# Designing a minibinder against a putative 3-methyladenine DNA glycosylase from Salibacter

Target sequence: MNKLKREFYTRNDVVEISRDLLGKVLVTKVNGIITKAKIVETEAYCGRNDRAAHSFQKRTPRTEVMYDTGGKVYTYLCYGIHTLFNIVTNEKDLADAVLVRAVEPIEGIDAVLKRRNQSTLKRMVSDGPGKVSKAMDISLDHYGLDLVDNDIFIEDHGVDINEKEIIESHRVGVDYAGEDALRNWRFRVKGNPFIGKDYVAKI

Starting binder: EREKLEELARQLYELMMQFQKKGLLKGEPSEVMKKVHRVLKELIRTSKNAQDFKDKFQETLEEEFGFPDFDVQTYFDSQ

Predicted complex (target, then binder):
């Protein structure tokens, strides 16, 4: 099992990275508890031409990490209660990122279930971005950590998801971005029980 | 169990009112809150238990109000 290296994250194509993350294994080590989950849904955000990206035409203290080198963690609160986990990509100053929207838990299941207050492993455990962070014990304290040097990282377990196994569709909840909301920059592993429901942007 | 469902409904009504004030819900404000009220009344009547109520409200948020990526379970677990 190979931990993904810097070169994976610093590539210049955030869409390709978003696809390539499908089937990779997200690992967290928090308070001595190891949790592993297969990434099954991602979204791409480009800082230069995408009105949906937090980094589009503005740089704020919250988004500062997006301008760091690829491989850095960007976490933020949505609705004031949900931590959303993003992976910074591309070279320094380009501010591309991937949102991890759903995972399939594969190790540390008892901890995942306890964090989610569930008795059995069902899709509702981790089929949305706030649920991912809760299941994996990802918090705002992870902001700015480096996936190549910290107790949060991604491994390649040899699972390759080819293009015909990927559902490409509109991103969720970015209708304010106008025409950019119509890009097919949401990527889901076809047939996986943990992927999120269909969504169609309304602009 | 009915008393629990009524308390969940009261909490969700207040939460949805806060979302409406922030402009997060589609539609005319008074009509949106009337719809929220009708949905919550129906869920009190038709839900088997508190979990069933939360699951059905979750679906309504996504399908009827266009309000994605909010997890009702996490909200109540954080109380």
């Amino acid at each position: 099992m190979n931990k993904l290296k810097r070169e994976f994250y610093t590539r210049n194509d955030v869409v390709e990275i978003s696809r390539d993350l499908l089937g990779k294994v997200l690992v967290t080590k928090v308070n001595g508890i190891i949790t592993k989950a297969k990434i099954v849904e991602t979204e791409a955000y480009c800082g230069r031409n995408d009105r949906a990206a937090h980094s589009f035409q503005k740089r704020t203290p919250r988004t500062e990490v997006m301008y760091d080198t690829g491989g850095k963690v960007y976490t933020y609160l949505c609705y004031g209660i949900h931590t959303l986990f993003n992976i910074v990509t591309n070279e320094k100053d380009l501010a591309d990122a991937v949102l991890v929207r759903a995972v399939e838990p594969i190790e540390g299941i008892d901890a995942v279930l306890k964090r989610r207050n569930q008795s059995t492993l069902k899709r509702m455990v981790s089929d949305g971005p706030g649920k991912v962070s809760k299941a994996m014990d990802i918090s705002l304290d992870h902001y700015g950590l480096d996936l190549v040097d910290n107790d949060i990282f991604i491994e390649d377990h040899g699972v390759d998801i080819n293009e015909k196994e990927i559902i490409e569709s509109h991103r969720v909840g970015v209708d304010y971005a106008g025409e950019d909301a119509l890009r097919n920059w949401r990527f889901r592993v076809k047939g996986n029980p943990f992927i999120g429901k269909d969504y169609v942007a309304k602009i | 169990e009915r008393e629990k469902l009524e308390e969940l409904a009261r909490q969700l009504y207040e939460l949805m009112m806060q979302f409406q004030k922030k402009g997060l819900l589609k539609g005319e404000p008074s009509e949106v809150m009337k719809k929220v009220h009708r949905v919550l009344k129906e869920l009190i009547r038709t839900s088997k238990n508190a979990q069933d109520f939360k699951d059905k409200f979750q679906e309504t948020l996504e399908e009827e109000f266009g309000f994605p990526d909010f997890d009702v379970q996490t909200y109540f677990d954080s109380q």

Every structure and effect here came from computational prediction, with no binding measured.

## The binder's helices and connecting loop

With M17D and F76I in place, the binder was predicted to outperform the starting baseline, and both were kept. Neither position, in helices 1 and 4 respectively, touched the target steadily before or after. Binder F70 newly met target H82 and binder Q73 hydrogen-bonded to target Q118, so the benefit may have been indirect.

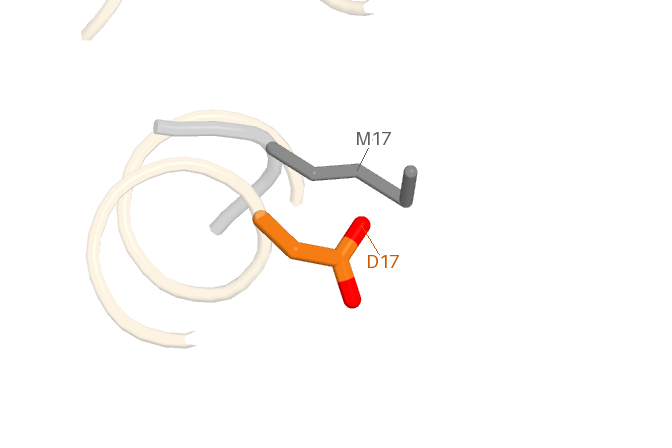
M17D, with no target residue close enough to draw; close-ups show old side chains gray, new ones orange and target residues blue. These views use one predicted model apiece and draw its polar contacts as dashes; the text counts only contacts that most of the models share.

Engineered into the baseline, Q51Y and D71Q greatly loosened predicted binding, leaving no reliable pose. Binder Q51 had only grazed target Q118, whereas loop residue D71 had paired with target R116, leaned against K131 and made a backbone hydrogen bond to H82. Removing its charge was the likelier culprit.

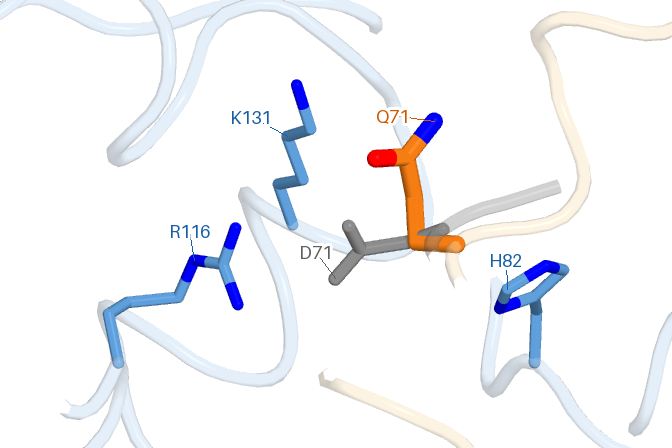
D71Q beside target H82, R116 and K131.

L15V with P68L came out probably tighter than the baseline in the model, and both were carried forward. Position 15 made no steady contact either way. In the loop, leucine gave up proline's backbone hydrogen bond to target Y79 but reached K197 and Y199 as well as V172, plausibly covering more greasy surface. Binder F19 and L24 also settled against target Y79, and binder D55 paired with target K122.

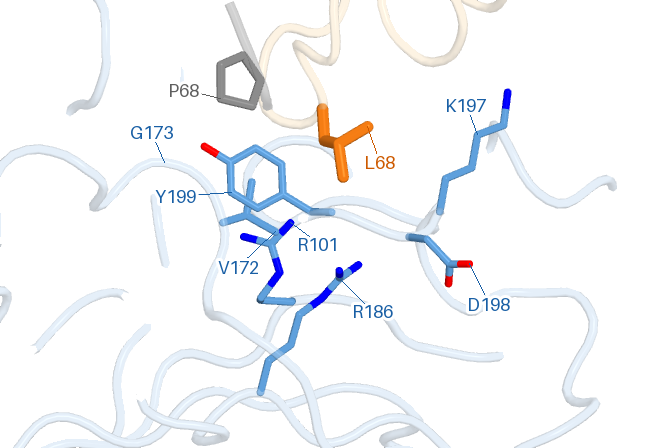
P68L near target V172, K197 and Y199.

For the D55N and T74S variant, predicted affinity was lower than the baseline's. In helix 3, neutral N55 traded the salt bridge with target K122 for a hydrogen bond to Q118. In helix 4, serine lacked threonine's methyl group and merely brushed target H82. Either loss could have mattered.

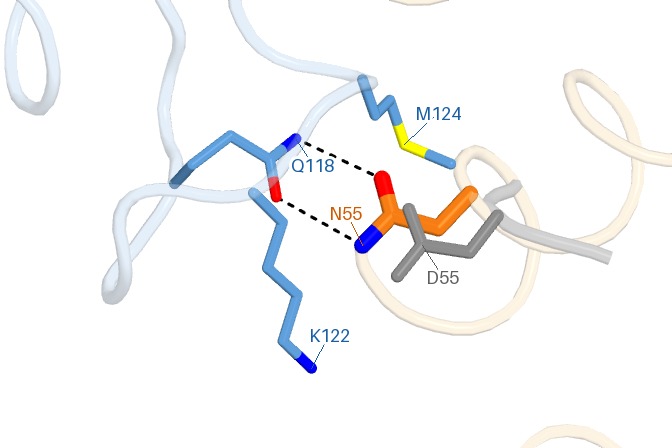
D55N beside target Q118, K122 and M124.

## Around target Y79 and K197

Adopting E63Q, L68Q and D71Y would have left the baseline much the better predicted binder. No dependable pose emerged. The mutations removed the acids facing target K197 and R116 and made the leucine against V172 polar, so blame could not be assigned.

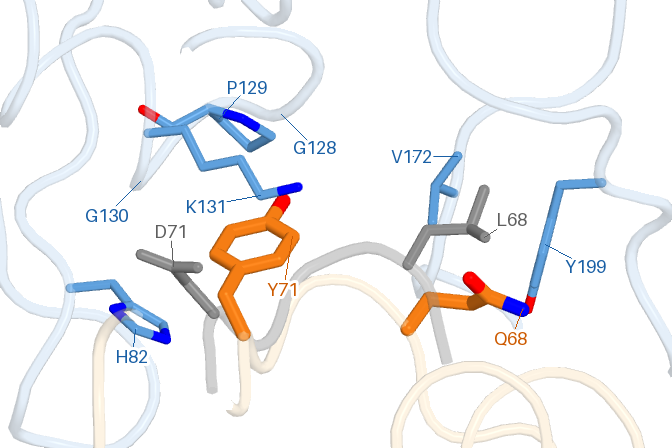
L68Q and D71Y near target H82, K131, V172 and Y199.

Carrying E14P, F67L and L68E, the binder fell far short of the baseline in the prediction. L67 still touched target Y79, while E68 gained a backbone hydrogen bond there but lost K197 and put a charge against nonpolar V172. Binder D55 also left target K122 and M124. Position 14 made no steady contact, though proline could have disrupted helix 1.

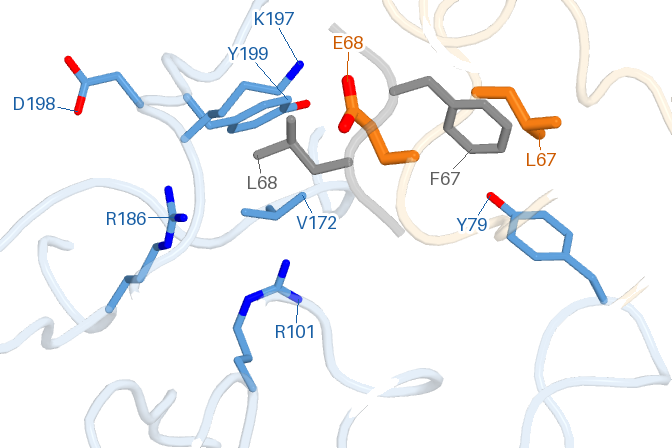
L68E and F67L near target Y79, V172, K197 and Y199.

Introducing F19P and Y75K sharply weakened modelled binding and changed the pose. Binder position 19 lost target Y79, and position 75 moved from target I81 to L77. Both substitutions removed an aromatic ring from the interface, and proline may also have distorted helix 1.

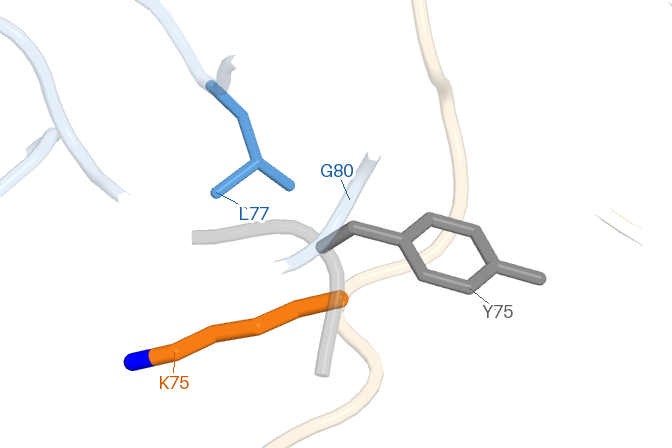
Y75K near target L77 and G80, with the old binder laid onto the new pose.

The combination E63D, F67R and D69T was predicted to be much looser than the baseline, with no credible pose. It shortened the acid facing target K197, replaced the ring against Y79 and removed the partner of R101. Making the loop more positive probably suited this basic surface poorly.

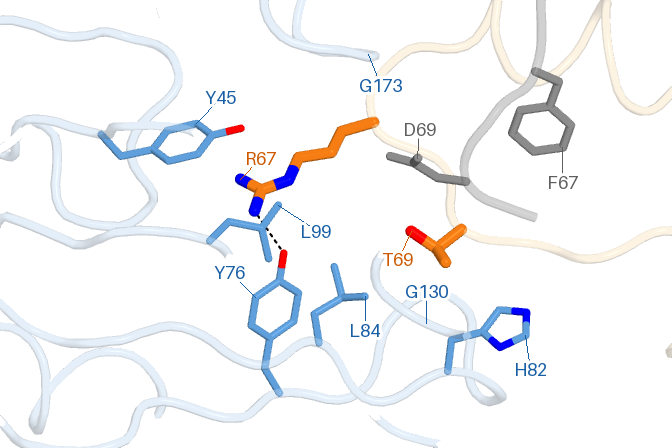
D69T and F67R near target Y45, Y76, H82 and L84.

With F19W and T74N, computed affinity was far below the baseline's. The pose shifted, binder positions 19 and 74 lost target Y79 and H82 respectively, and binder D55 parted from target K122. Tryptophan may have been too bulky, or asparagine too polar.

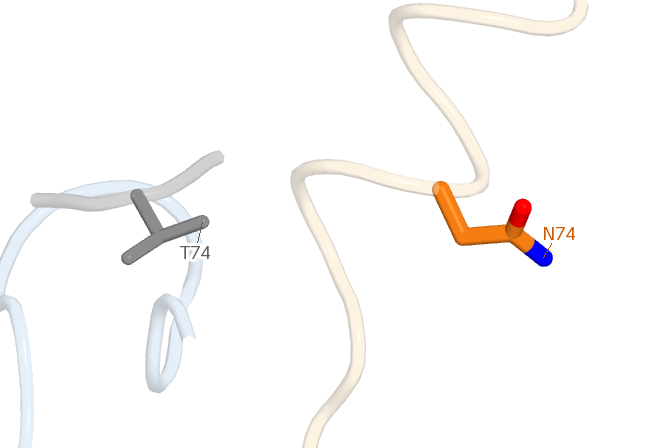
T74N, with the old binder laid onto the new pose and no target residue close enough to draw.

Had F19Y and Q73R gone ahead, the baseline would have been the stronger predicted binder by a wide margin. The model found no convincing pose. Tyrosine added a hydroxyl to the ring that had met target Y79. Arginine replaced a neutral contact with target N117 and may have been repelled by nearby R116 and K131.

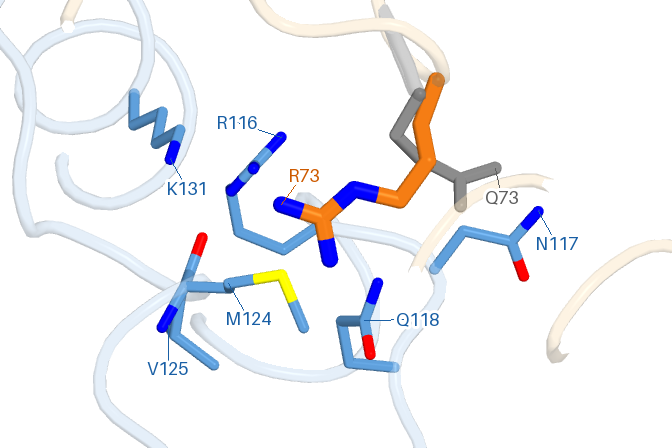
Q73R near target R116, N117 and K131, with the variant laid onto the earlier pose.

With E1D and F67Q installed, the binder was expected to trail the baseline badly. Position 1 remained without steady contact. Q67 left target Y79 for V172 and Y199, while binder L24 lost Y79 and binder L68 lost V172. This suggested that phenylalanine helped organize the surrounding hydrophobic contacts.

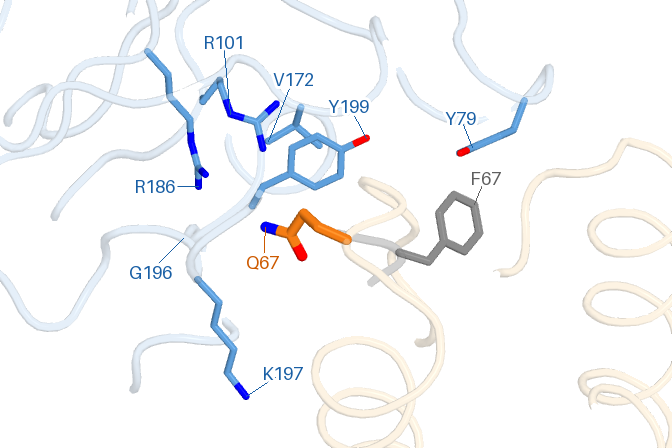
F67Q near target Y79, V172 and Y199.

Added to the baseline, E7K, K56E and L68P greatly reduced predicted binding. Neither charge reversal involved a steady target contact. Restoring proline recovered the backbone hydrogen bond to target Y79 but gave up K197 and Y199, and binder E62 lost its salt bridge to target K131. That fitted a preference for leucine, without isolating it.

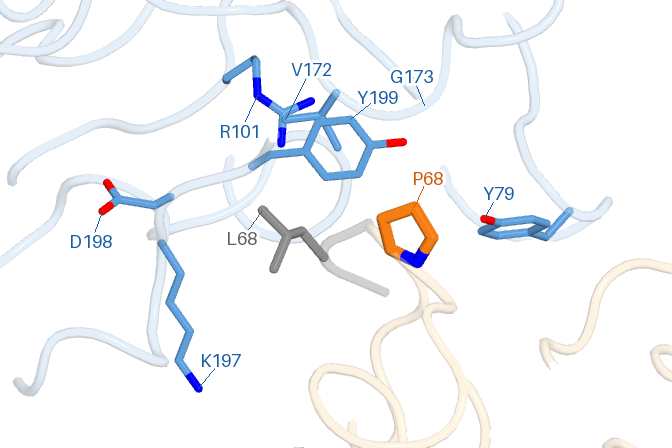
L68P near target Y79, V172, K197 and Y199.

## Around target I81, R101 and K122

Q73M plus Y75M looked far looser than the baseline in the model, which could not place the binder reliably. These helix 4 positions had rested against target N117 and I81. Methionine offered neither glutamine's polar amide nor tyrosine's flat ring, and either might have been missed.

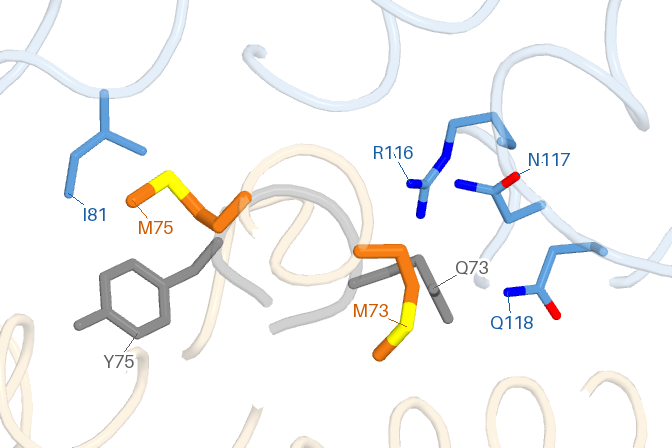
Q73M and Y75M near target I81, R116 and N117.

The D55E, D69E and Y75W variant had much lower predicted affinity than the baseline. Yet the longer acids still paired with target K122 and R101, and tryptophan still met I81. E69 did shift from target P129 toward Y79 and V172, but the contacts did not explain so large a drop.

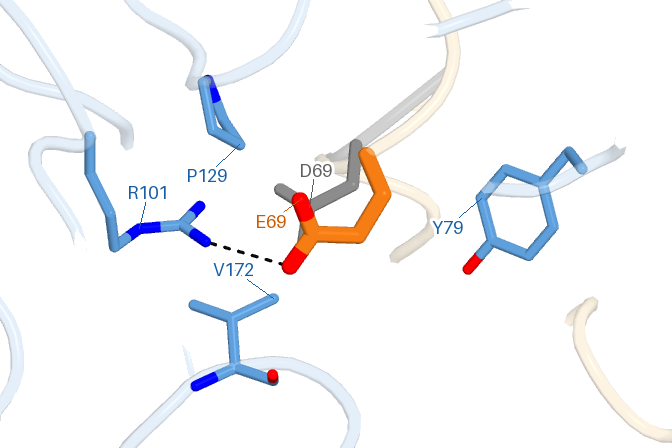
D69E beside target Y79, R101, P129 and V172.

Taking L24K and F70W would have left the baseline far ahead in predicted binding, and no trustworthy pose appeared. Lysine put a charge where leucine had touched target Y79, while tryptophan enlarged the loop residue that had met I81. Either could have upset the fit.

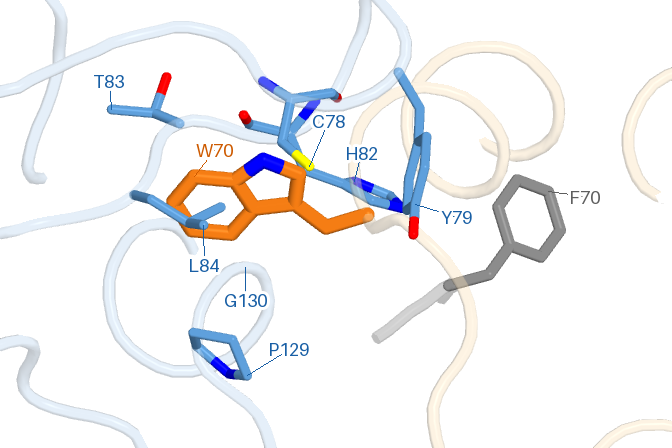
F70W near target Y79, H82 and P129, with the variant laid onto the earlier pose.

With D55S and E63D, the binder was predicted to underperform the baseline heavily. S55 kept target M124 but lost the salt bridge to K122. The shorter D63 still paired with target K197 but no longer lay snugly against it. Both charge and reach may therefore have mattered in helix 3.

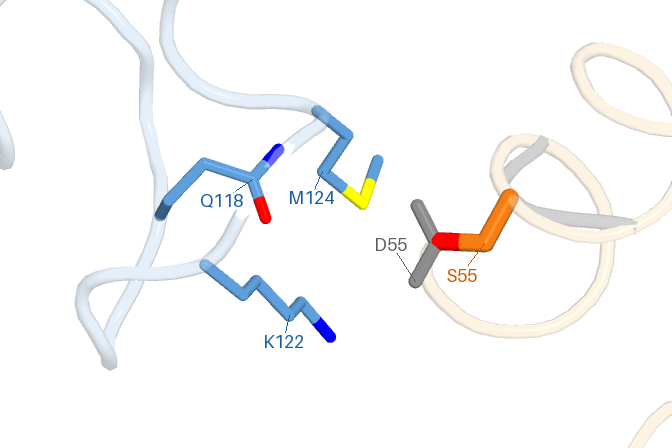
D55S beside target Q118, K122 and M124.

## The binder's N-terminus, helices and loop

Built into the baseline, E1L, V15A and T60A tightened predicted binding, and all were kept. None of these positions touched the target steadily before or after. Binder Q51 and D55 gained hydrogen bonds to target N117 and Q118 respectively, while binder F70 lost target I81. Alanine favors helices and may have helped seat the binder, but the cause remained uncertain.

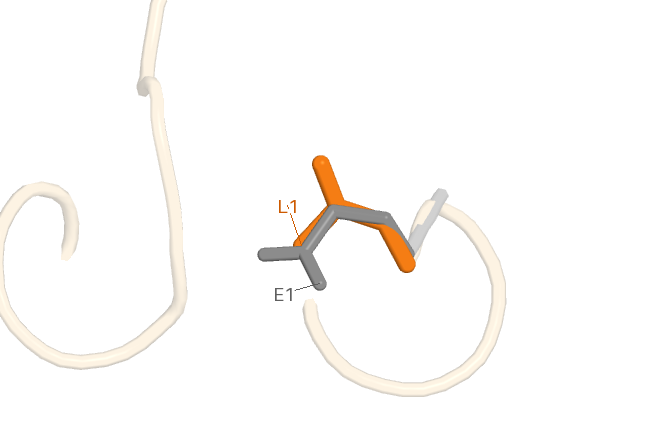
E1L, with no target residue close enough to draw.

Q51T with D69W was predicted to be much looser than this baseline and gave no reliable pose. Threonine shortened the side chain that had hydrogen-bonded to target N117. Tryptophan removed the charge paired with target R101 and may have crowded P129.

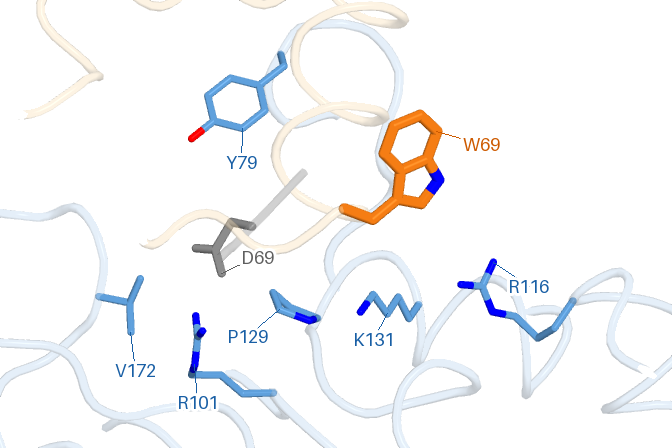
D69W near target R101, P129 and V172, with the variant laid onto the earlier pose.

## What this target wants

The best design combined E1L, L15A, M17D, T60A, P68L and F76I. It was predicted to bind far better than the start, with a confidently modelled interface.

Final binder: LREKLEELARQLYEAMDQFQKKGLLKGEPSEVMKKVHRVLKELIRTSKNAQDFKDKFQEALEEEFGFLDFDVQTYIDSQ

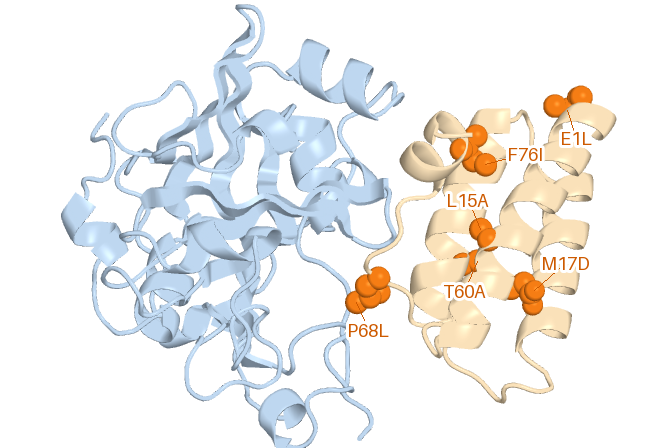
The final complex, with the target pale blue, the binder pale orange and side chains changed from the start as orange spheres.

The predictions favored hydrophobic contacts supported by acidic side chains. On the nonpolar side, that meant binder F19, L24 and F67 against target Y79, binder L68 against target V172, K197 and Y199, and binder Y75 against target I81. Binder T74 suited target H82, while the amides of binder Q51 and Q73 met target N117.

The target's basic residues favored acidic partners: binder D55 for K122, D69 for R101, D71 for R116, E62 for K131, and E59, E62 and E63 for K197.

The predictions argued against neutralizing or resizing the acids tested, making the hydrophobic contacts polar, enlarging the aromatics, or placing proline in helix 1. Positions without steady contact were part of every improvement and look worth exploring. Because mutations always came in groups, each single-position preference remains an inference.